# A minibinder at the surface of GATS-like protein 1

The starting design was a 63-residue minibinder that set its first helix and part of its β-sheet against GATS-like protein 1. All structures and outcomes here are model predictions, and experiments might show something different.

Target sequence: MVQEPREDGGTHRTEPSRPRKPSVTLRVMEGSYAIARLAPDAVIPDWADGPGFVSITRTTEELSILCLAERVPREIRSDAGWCGFHFAGPFAFDETGIAAAVLQPLAEAEIGIFLVSSFDTDTLFVKMEMAGRASQVLTAAGHVIAPAL

Starting design: MMEKVLKFLEKFLGEGTELLAEFQVENYLFFVFKQYFDGELYYVFATYDIDENSVKIEAIKAN

Backbone model:
Amino acid sequence: MVQEPREDGGTHRTEPSRPRKPSVTLRVMEGSYAIARLAPDAVIPDWADGPGFVSITRTTEELSILCLAERVPREIRSDAGWCGFHFAGPFAFDETGIAAAVLQPLAEAEIGIFLVSSFDTDTLFVKMEMAGRASQVLTAAGHVIAPAL
Amino acid sequence: MMEKVLKFLEKFLGEGTELLAEFQVENYLFFVFKQYFDGELYYVFATYDIDENSVKIEAIKAN
Repeated sequence: MVQEPREDGGTHRTEPSRPRKPSVTLRVMEGSYAIARLAPDAVIPDWADGPGFVSITRTTEELSILCLAERVPREIRSDAGWCGFHFAGPFAFDETGIAAAVLQPLAEAEIGIFLVSSFDTDTLFVKMEMAGRASQVLTAAGHVIAPAL
Repeated sequence: MMEKVLKFLEKFLGEGTELLAEFQVENYLFFVFKQYFDGELYYVFATYDIDENSVKIEAIKAN
């Protein structure tokens, strides 16, 4: 008879590499963000780069720019009013497991998001009016919110 | 510190949020709000850990 389950949860099970309850510290970013859509062959405009978080993604379908909303010109197609949460603290290189732990509770609560991954970490965006609700959901899932003071 | 955290929370939780209580125990700041969100009334509890610079937010729907 093989002894199982009790081992790693205070348990002694043989599946040691799978975290049971990953917890992420999410640092609230200052400012309101917008994601702008330009033609896939557009030149990256000067306003895209600047202070704060910047993400510039080009695909065959679009040039997508995420930056502080105040930099996006009025005539550019964009969706504004996003609050950023920067994943902080140590995590394994497996970004997928950590990201899933944050995103799944938000999806279950039907909170719209988008996520940007970089070399060191992920950054999550939710609509500003949903930031409080998102934080409640994330706290209930075991995550920690670091306010921007 | 109480003032800074309260200012953050009020902005972060948004319009329709009213502070009911605030107090400190050791290195923790506690806040209770009444919040109207999406037509519903909630009691929101925020706990700020001074040492960790972290906040936990919980809510109970008031029926």

On the binder's helix, Lys4, Val5 and Phe8 met the target's C-terminal tail, while Phe12 lay between the target's strands and one of its helices. The binder's fourth strand made a backbone hydrogen bond from Val55 to target Ile145, then ran past that target helix. Binder Phe37, on the second strand, touched target Met130, and binder Tyr48, on the third, rested on the tail.

Each variant was built on the best design so far, called the parent sequence, and only improvements were carried forward.

## The fourth strand and the binder's helix

K56R lengthened a fourth-strand lysine that rested on target Thr139. In predicted binding, the variant roughly matched the parent sequence. Arginine kept both the positive charge and the contact, apparently adding nothing useful, and Lys56 stayed.

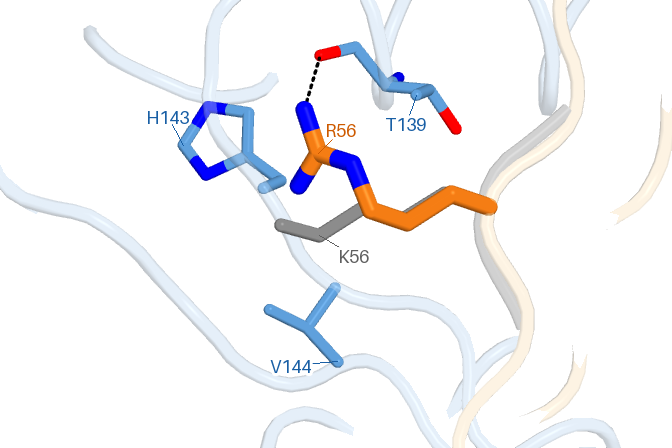
K56R, with the old side chain in gray, the new one in orange, and target Thr139, His143 and Val144 in blue. In every panel, a dashed line is a polar contact in that particular model; the text goes by what most predictions agree on, which may be fewer bonds.

F12K and N53D came together. Binder Phe12 had packed against target Val28, Phe85, Ala131 and Ser135, while Asn53, on the fourth strand, only grazed the target from Ile145 into the tail. Frankly, the modelled variant looked like a large step backward. It could not be placed reliably on the target. Burying a charge in a mostly nonpolar site was a plausible cause, though this pair alone could not separate the substitutions.

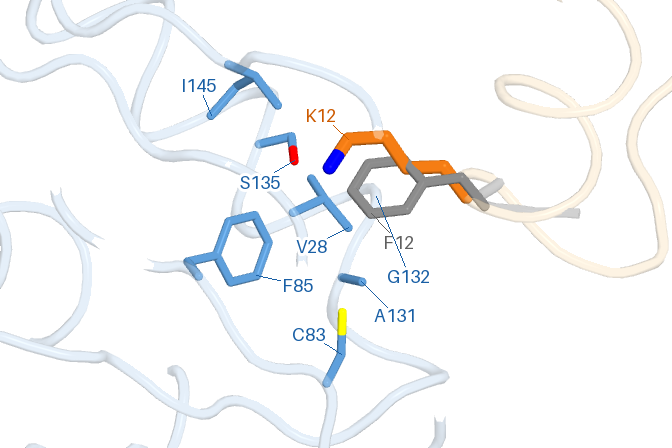
F12K laid onto the parent's pose, among target residues including Val28, Phe85, Ala131 and Ser135.

A59T enlarged a fourth-strand alanine that touched target Gln136. As a result, predicted affinity decreased. Threonine made only faint contact with Gln136, and the backbone hydrogen bond from binder Ile57 to target Thr139 disappeared. A side chain branching so close to the backbone may have nudged the strand away.

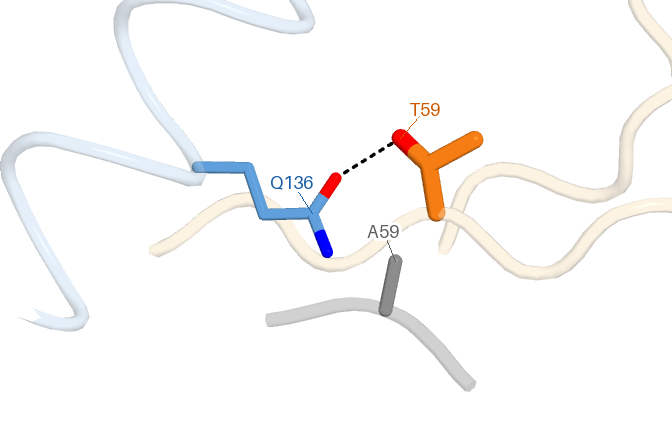
A59T beside target Gln136.

V55I and I57M altered the same strand. Besides its backbone bond, Val55 had packed against target Ile145 and Pro147, and Ile57 had leaned on target Gln136. The computed verdict was beneficial, and this variant became the parent sequence. Both backbone hydrogen bonds survived, Ile55 lay against Pro147, and Met57 reached target Ser135 as well as Gln136. Longer nonpolar side chains probably filled the space better, but neither substitution could be credited alone.

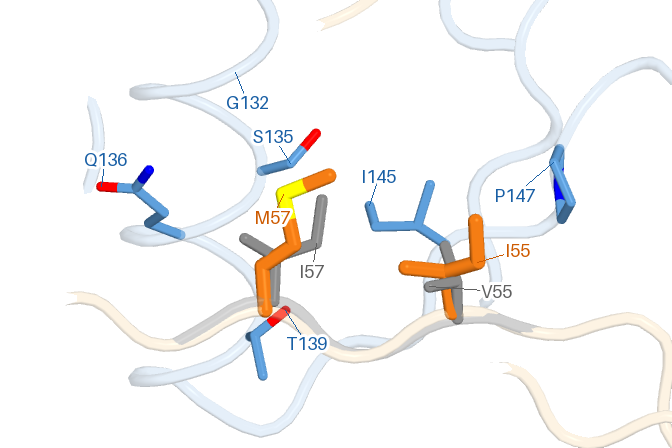
V55I and I57M with target Gly132, Ser135, Gln136, Thr139, Ile145 and Pro147.

N53L and K56Q replaced the binder asparagine that skimmed the target's tail and the lysine beside target Thr139. For binding to the target, the pair was predicted to be strongly detrimental. Leu53 remained at the fringe and Gln56 still touched Thr139, but binder Lys4 lost target Leu149, and binder Phe8 lost target Ala148. The helix seemed to have shifted against the tail, although the contacts did not reveal which substitution was responsible.

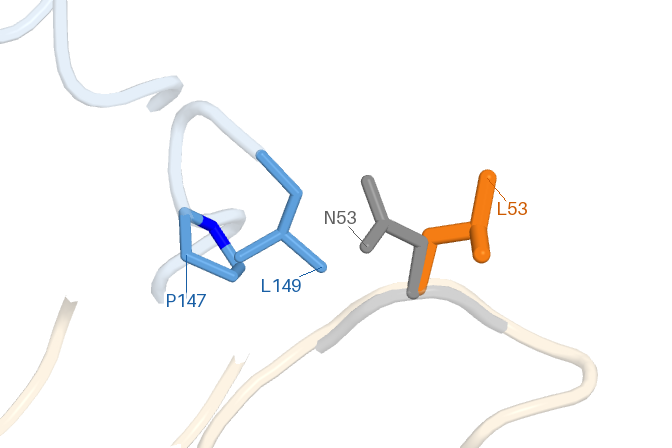
N53L near target Pro147 and Leu149.

I55Q put an amide in place of the isoleucine that lay on target Pro147 and paired with the backbone of target Ile145. The variant's modelled grip loosened sharply. Glutamine kept the backbone bond and touched both residues, so lost contacts did not explain the result. More likely, its polar group gave up water without finding a partner among these nonpolar side chains.

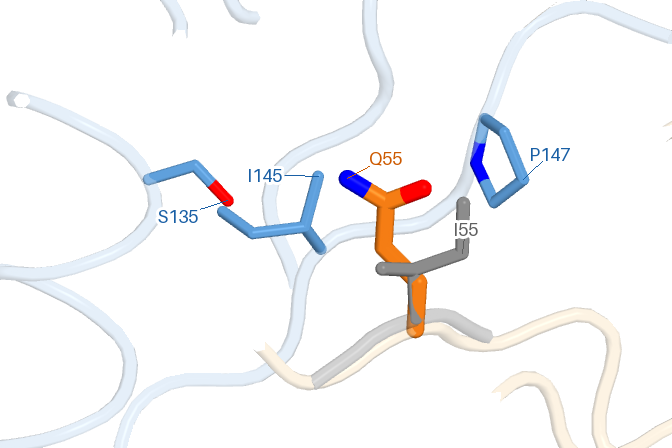
I55Q with target Ser135, Ile145 and Pro147.

## The binder's helix and second strand

V5W exchanged the small helix valine that touched target Leu149 for tryptophan. In the prediction, it fell far short of the parent sequence. No dependable bound arrangement emerged, perhaps because the bulky indole could not fit between the binder and the target's tail.

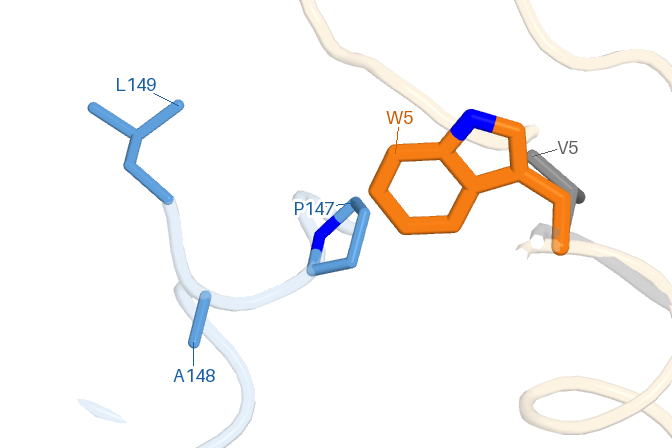
V5W beside target Pro147, Ala148 and Leu149.

F37L removed the second strand's aromatic ring, which in this parent touched target Met130 and Arr133. The variant looked like a step backward in computed binding. Leucine kept no consistent contact with the target, suggesting that a nonpolar side chain also needed reach or a broad face here.

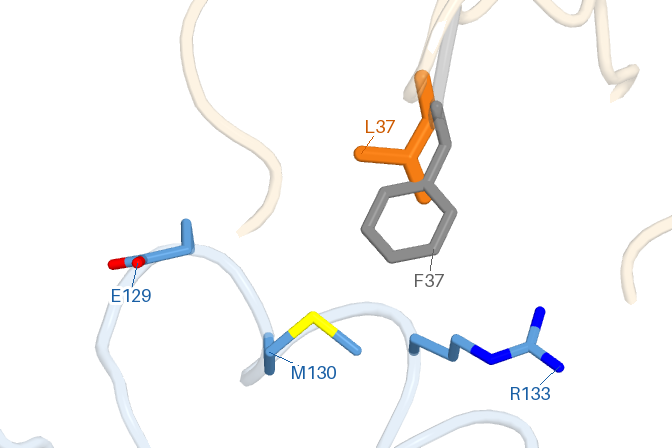
F37L with target Glu129, Met130 and Arg133.

F8K replaced the helix phenylalanine that bridged target Val28 and the tail residues Pro147, Ala148 and Leu149. With this substitution, expected affinity dropped steeply. The binder's position became uncertain, so no new contacts could be assigned. A flexible, charged lysine was presumably a poor stand-in for a ring surrounded by hydrocarbon.

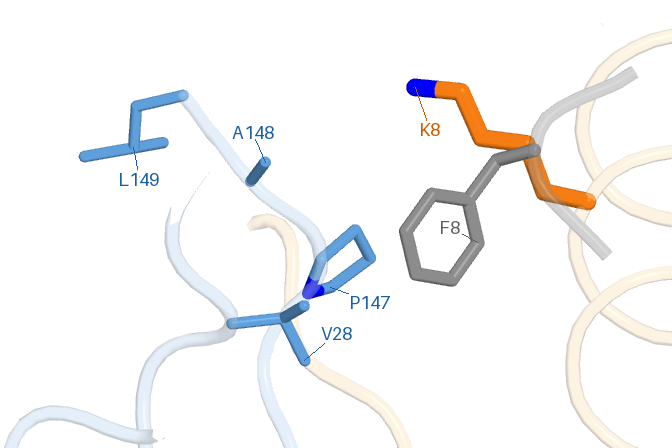
F8K among target Val28, Pro147, Ala148 and Leu149.

F12V and F37I traded two rings for smaller, branched side chains. Phe12 had covered target Val28, Phe85, Ala131, Gly132 and Ser135, and Phe37 had met target Met130 and Arr133. The predicted verdict was detrimental. Val12 packed only against Ala131, though it gained a backbone hydrogen bond with Gly132, and Ile37 found no lasting contact. Binder Lys4 and Phe8 also lost contacts with the tail. Reduced packing probably outweighed the new bond, with each substitution's share unknown.

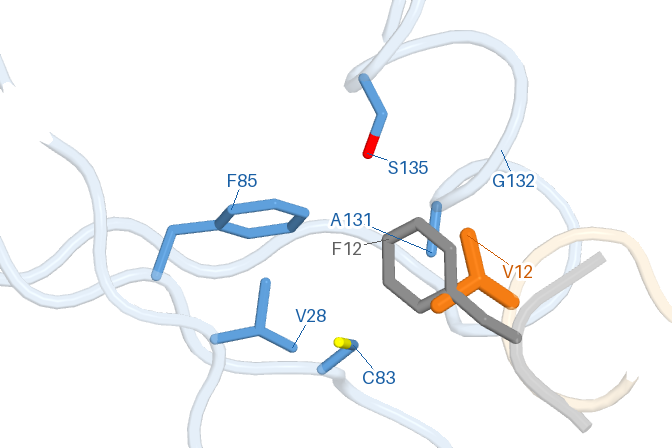
F12V with target Val28, Cys83, Phe85, Ala131, Gly132 and Ser135.

## Along the target's helix

A59F placed a ring where the binder's alanine had touched only target Gln136. For binding, the substitution was predicted to be highly beneficial, and it joined V55I and I57M in the parent sequence. Phe59 spread across target Gly132, Arg133 and Gln136 and made a backbone hydrogen bond to Gln136. Glycine has no side chain, so it probably left an open patch of helix on which the ring could lie.

The surroundings changed too. Binder Phe12 gained target Cys83, binder Phe37 gained target Glu129, and binder Gln35 formed a hydrogen bond to Arg133, while binder Met57 stopped packing against Gln136.

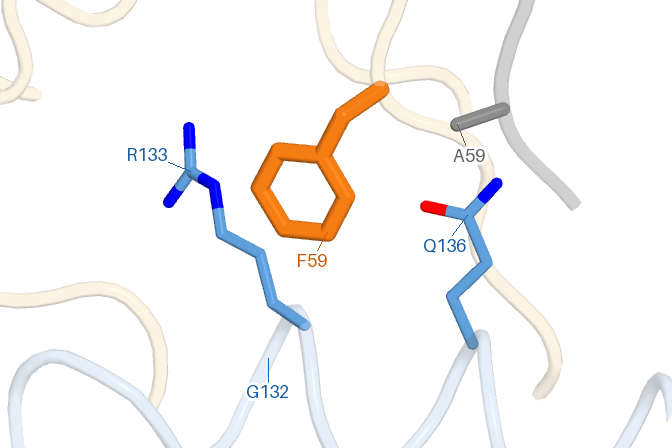
A59F beside target Gly132, Arg133 and Gln136.

F37M substituted a flexible chain for the ring that now contacted target Glu129, Met130 and Arr133. The variant's predicted grip loosened. Methionine merely brushed all three residues, which suggested that length could not replace a flat aromatic surface.

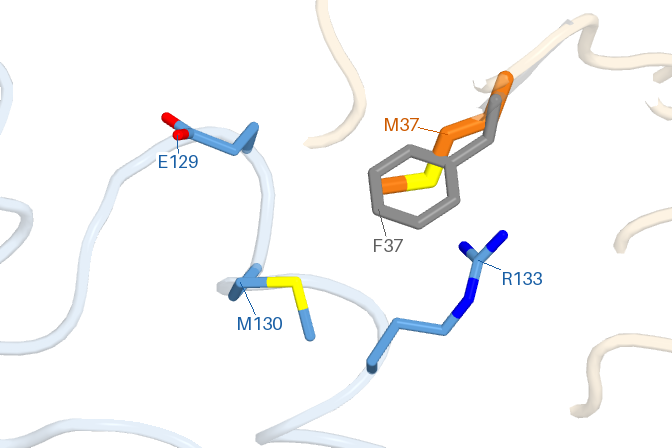
F37M with target Glu129, Met130 and Arg133.

## Around the target's tail

K4A trimmed a helix lysine that by now had only a glancing contact with target Leu149. Its computed standing was about level with the parent sequence. Alanine grazed Leu149 in the same way, so the lysine's length and charge appeared to contribute little. The substitution was not kept.

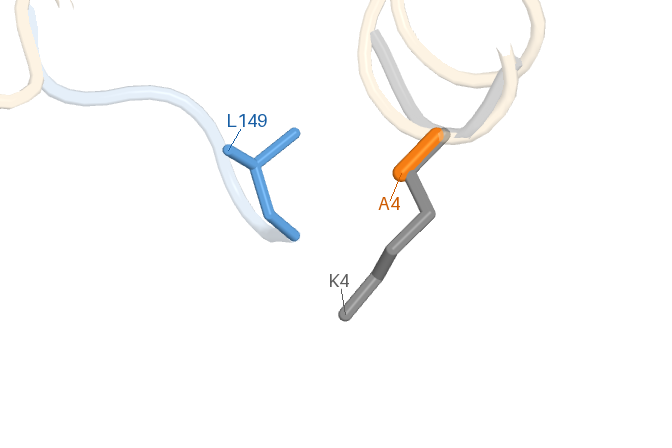
K4A near target Leu149.

N53D was then made alone, at the binder asparagine that skirted target Ile145, Ala146, Pro147 and Leu149. Honestly, the prediction looked like a wash, and Asn53 stayed. Aspartate formed a salt bridge with target Arg27, but at an interface's edge such a pair may only repay the cost of displacing water. This result also pointed to F12K as the likelier cause of the earlier pair's large loss, although the parent had since changed.

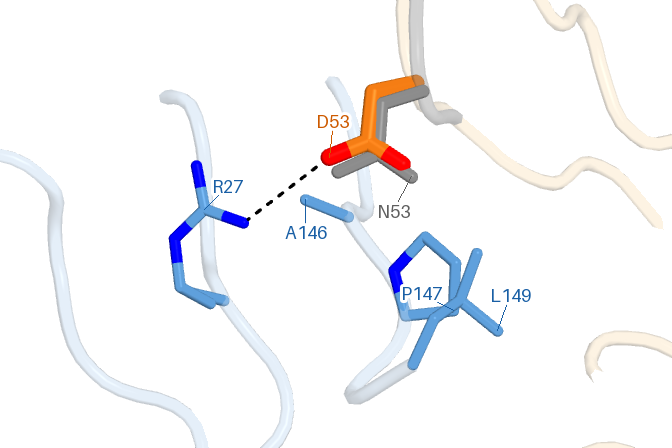
N53D with target Arg27, Ala146, Pro147 and Leu149.

## The residues facing target Arg133

F59D put a short acid in place of the ring lying over target Gly132, Arg133 and Gln136. As a result, modelled affinity decreased greatly. Aspartate touched only Gln136 and made no salt bridge with Arg133. Binder Met57 regained Gln136, but binder Phe12, Phe37 and Ile55 lost target Cys83, Glu129 and Ile145, respectively. The ring had apparently helped seat the wider interface.

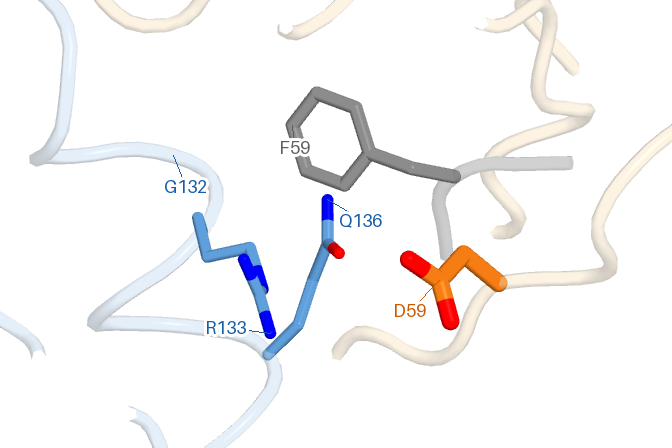
F59D beside target Gly132, Arg133 and Gln136.

F37L returned with Phe59 present, this time replacing a ring that touched target Glu129, Met130 and Arr133. The computed verdict was again detrimental. Leucine scarcely reached Glu129 and Arg133, and binder Met57 lost target Ser135. In both backgrounds, leucine seemed too small for the site.

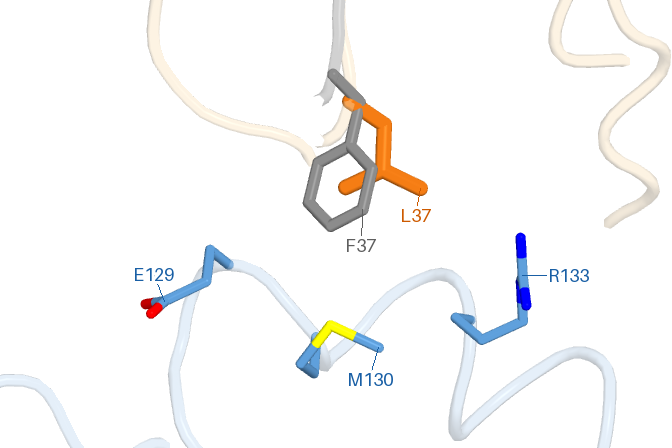
F37L near target Glu129, Met130 and Arg133.

F37Y and F59Q changed both rings that touched target Arg133, one also covering Glu129 and Met130, the other Gly132 and Gln136. For binding, the combination was predicted to be severely detrimental. Tyr37 packed only against Arg133, to which Gln59 made a hydrogen bond. Binder Leu13 reached Gly132, and binder Gln35 and Val44 reached Gln136, while binder Phe8, Phe12 and Ile55 lost contacts. The rearranged interface probably could not make up for the lost packing, but tyrosine was never tested alone, so its part remained unclear.

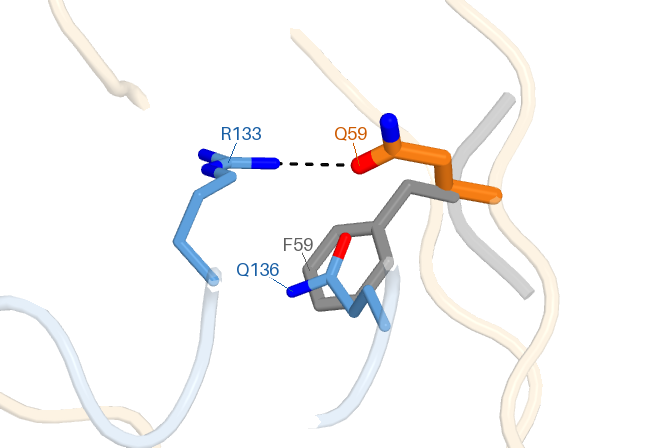
F59Q with target Arg133 and Gln136, the parent binder laid onto the variant's pose.

## What this surface wants from a binder

The best design carried V55I, I57M and A59F. It was predicted to bind far better than the starting design, and its interface was modelled with confidence.

Final design: MMEKVLKFLEKFLGEGTELLAEFQVENYLFFVFKQYFDGELYYVFATYDIDENSIKMEFIKAN

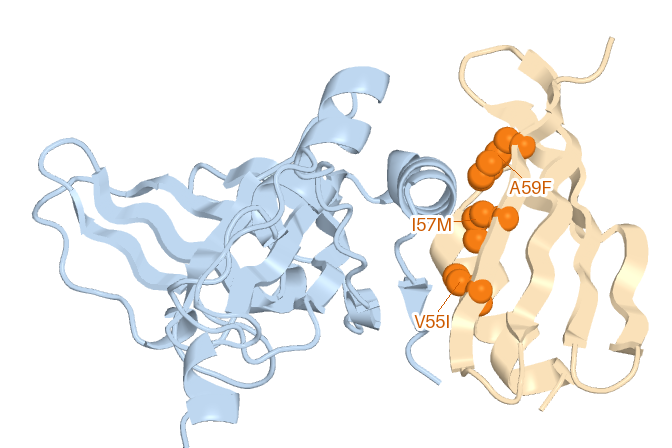
The final complex, with the target in pale blue, the binder in pale orange, and the side chains changed by V55I, I57M and A59F as orange spheres.

The predictions favored a broad, largely nonpolar interface built around four binder phenylalanines. Phe8 covered target Val28 and the tail, Phe12 sat between the target's strands and helix, and Phe37 and Phe59 lay along that helix near Arg133. They also favored isoleucine and methionine together at binder positions 55 and 57, with the backbone of Ile55 paired to target Ile145, and a compact valine over tryptophan at position 5. Binder Tyr48 stayed against the tail but was never varied.

The changes to avoid, by these predictions, were charges at binder positions 8, 59 and probably 12, a polar side chain at 55, threonine at 59, and aliphatic replacements for the ring at 37. Positions 4, 53 and 56 tolerated the single substitutions tried without gaining from them, though N53L with K56Q was costly. Overall, the predictions favored well-fitted nonpolar and aromatic packing over an added salt bridge at the rim.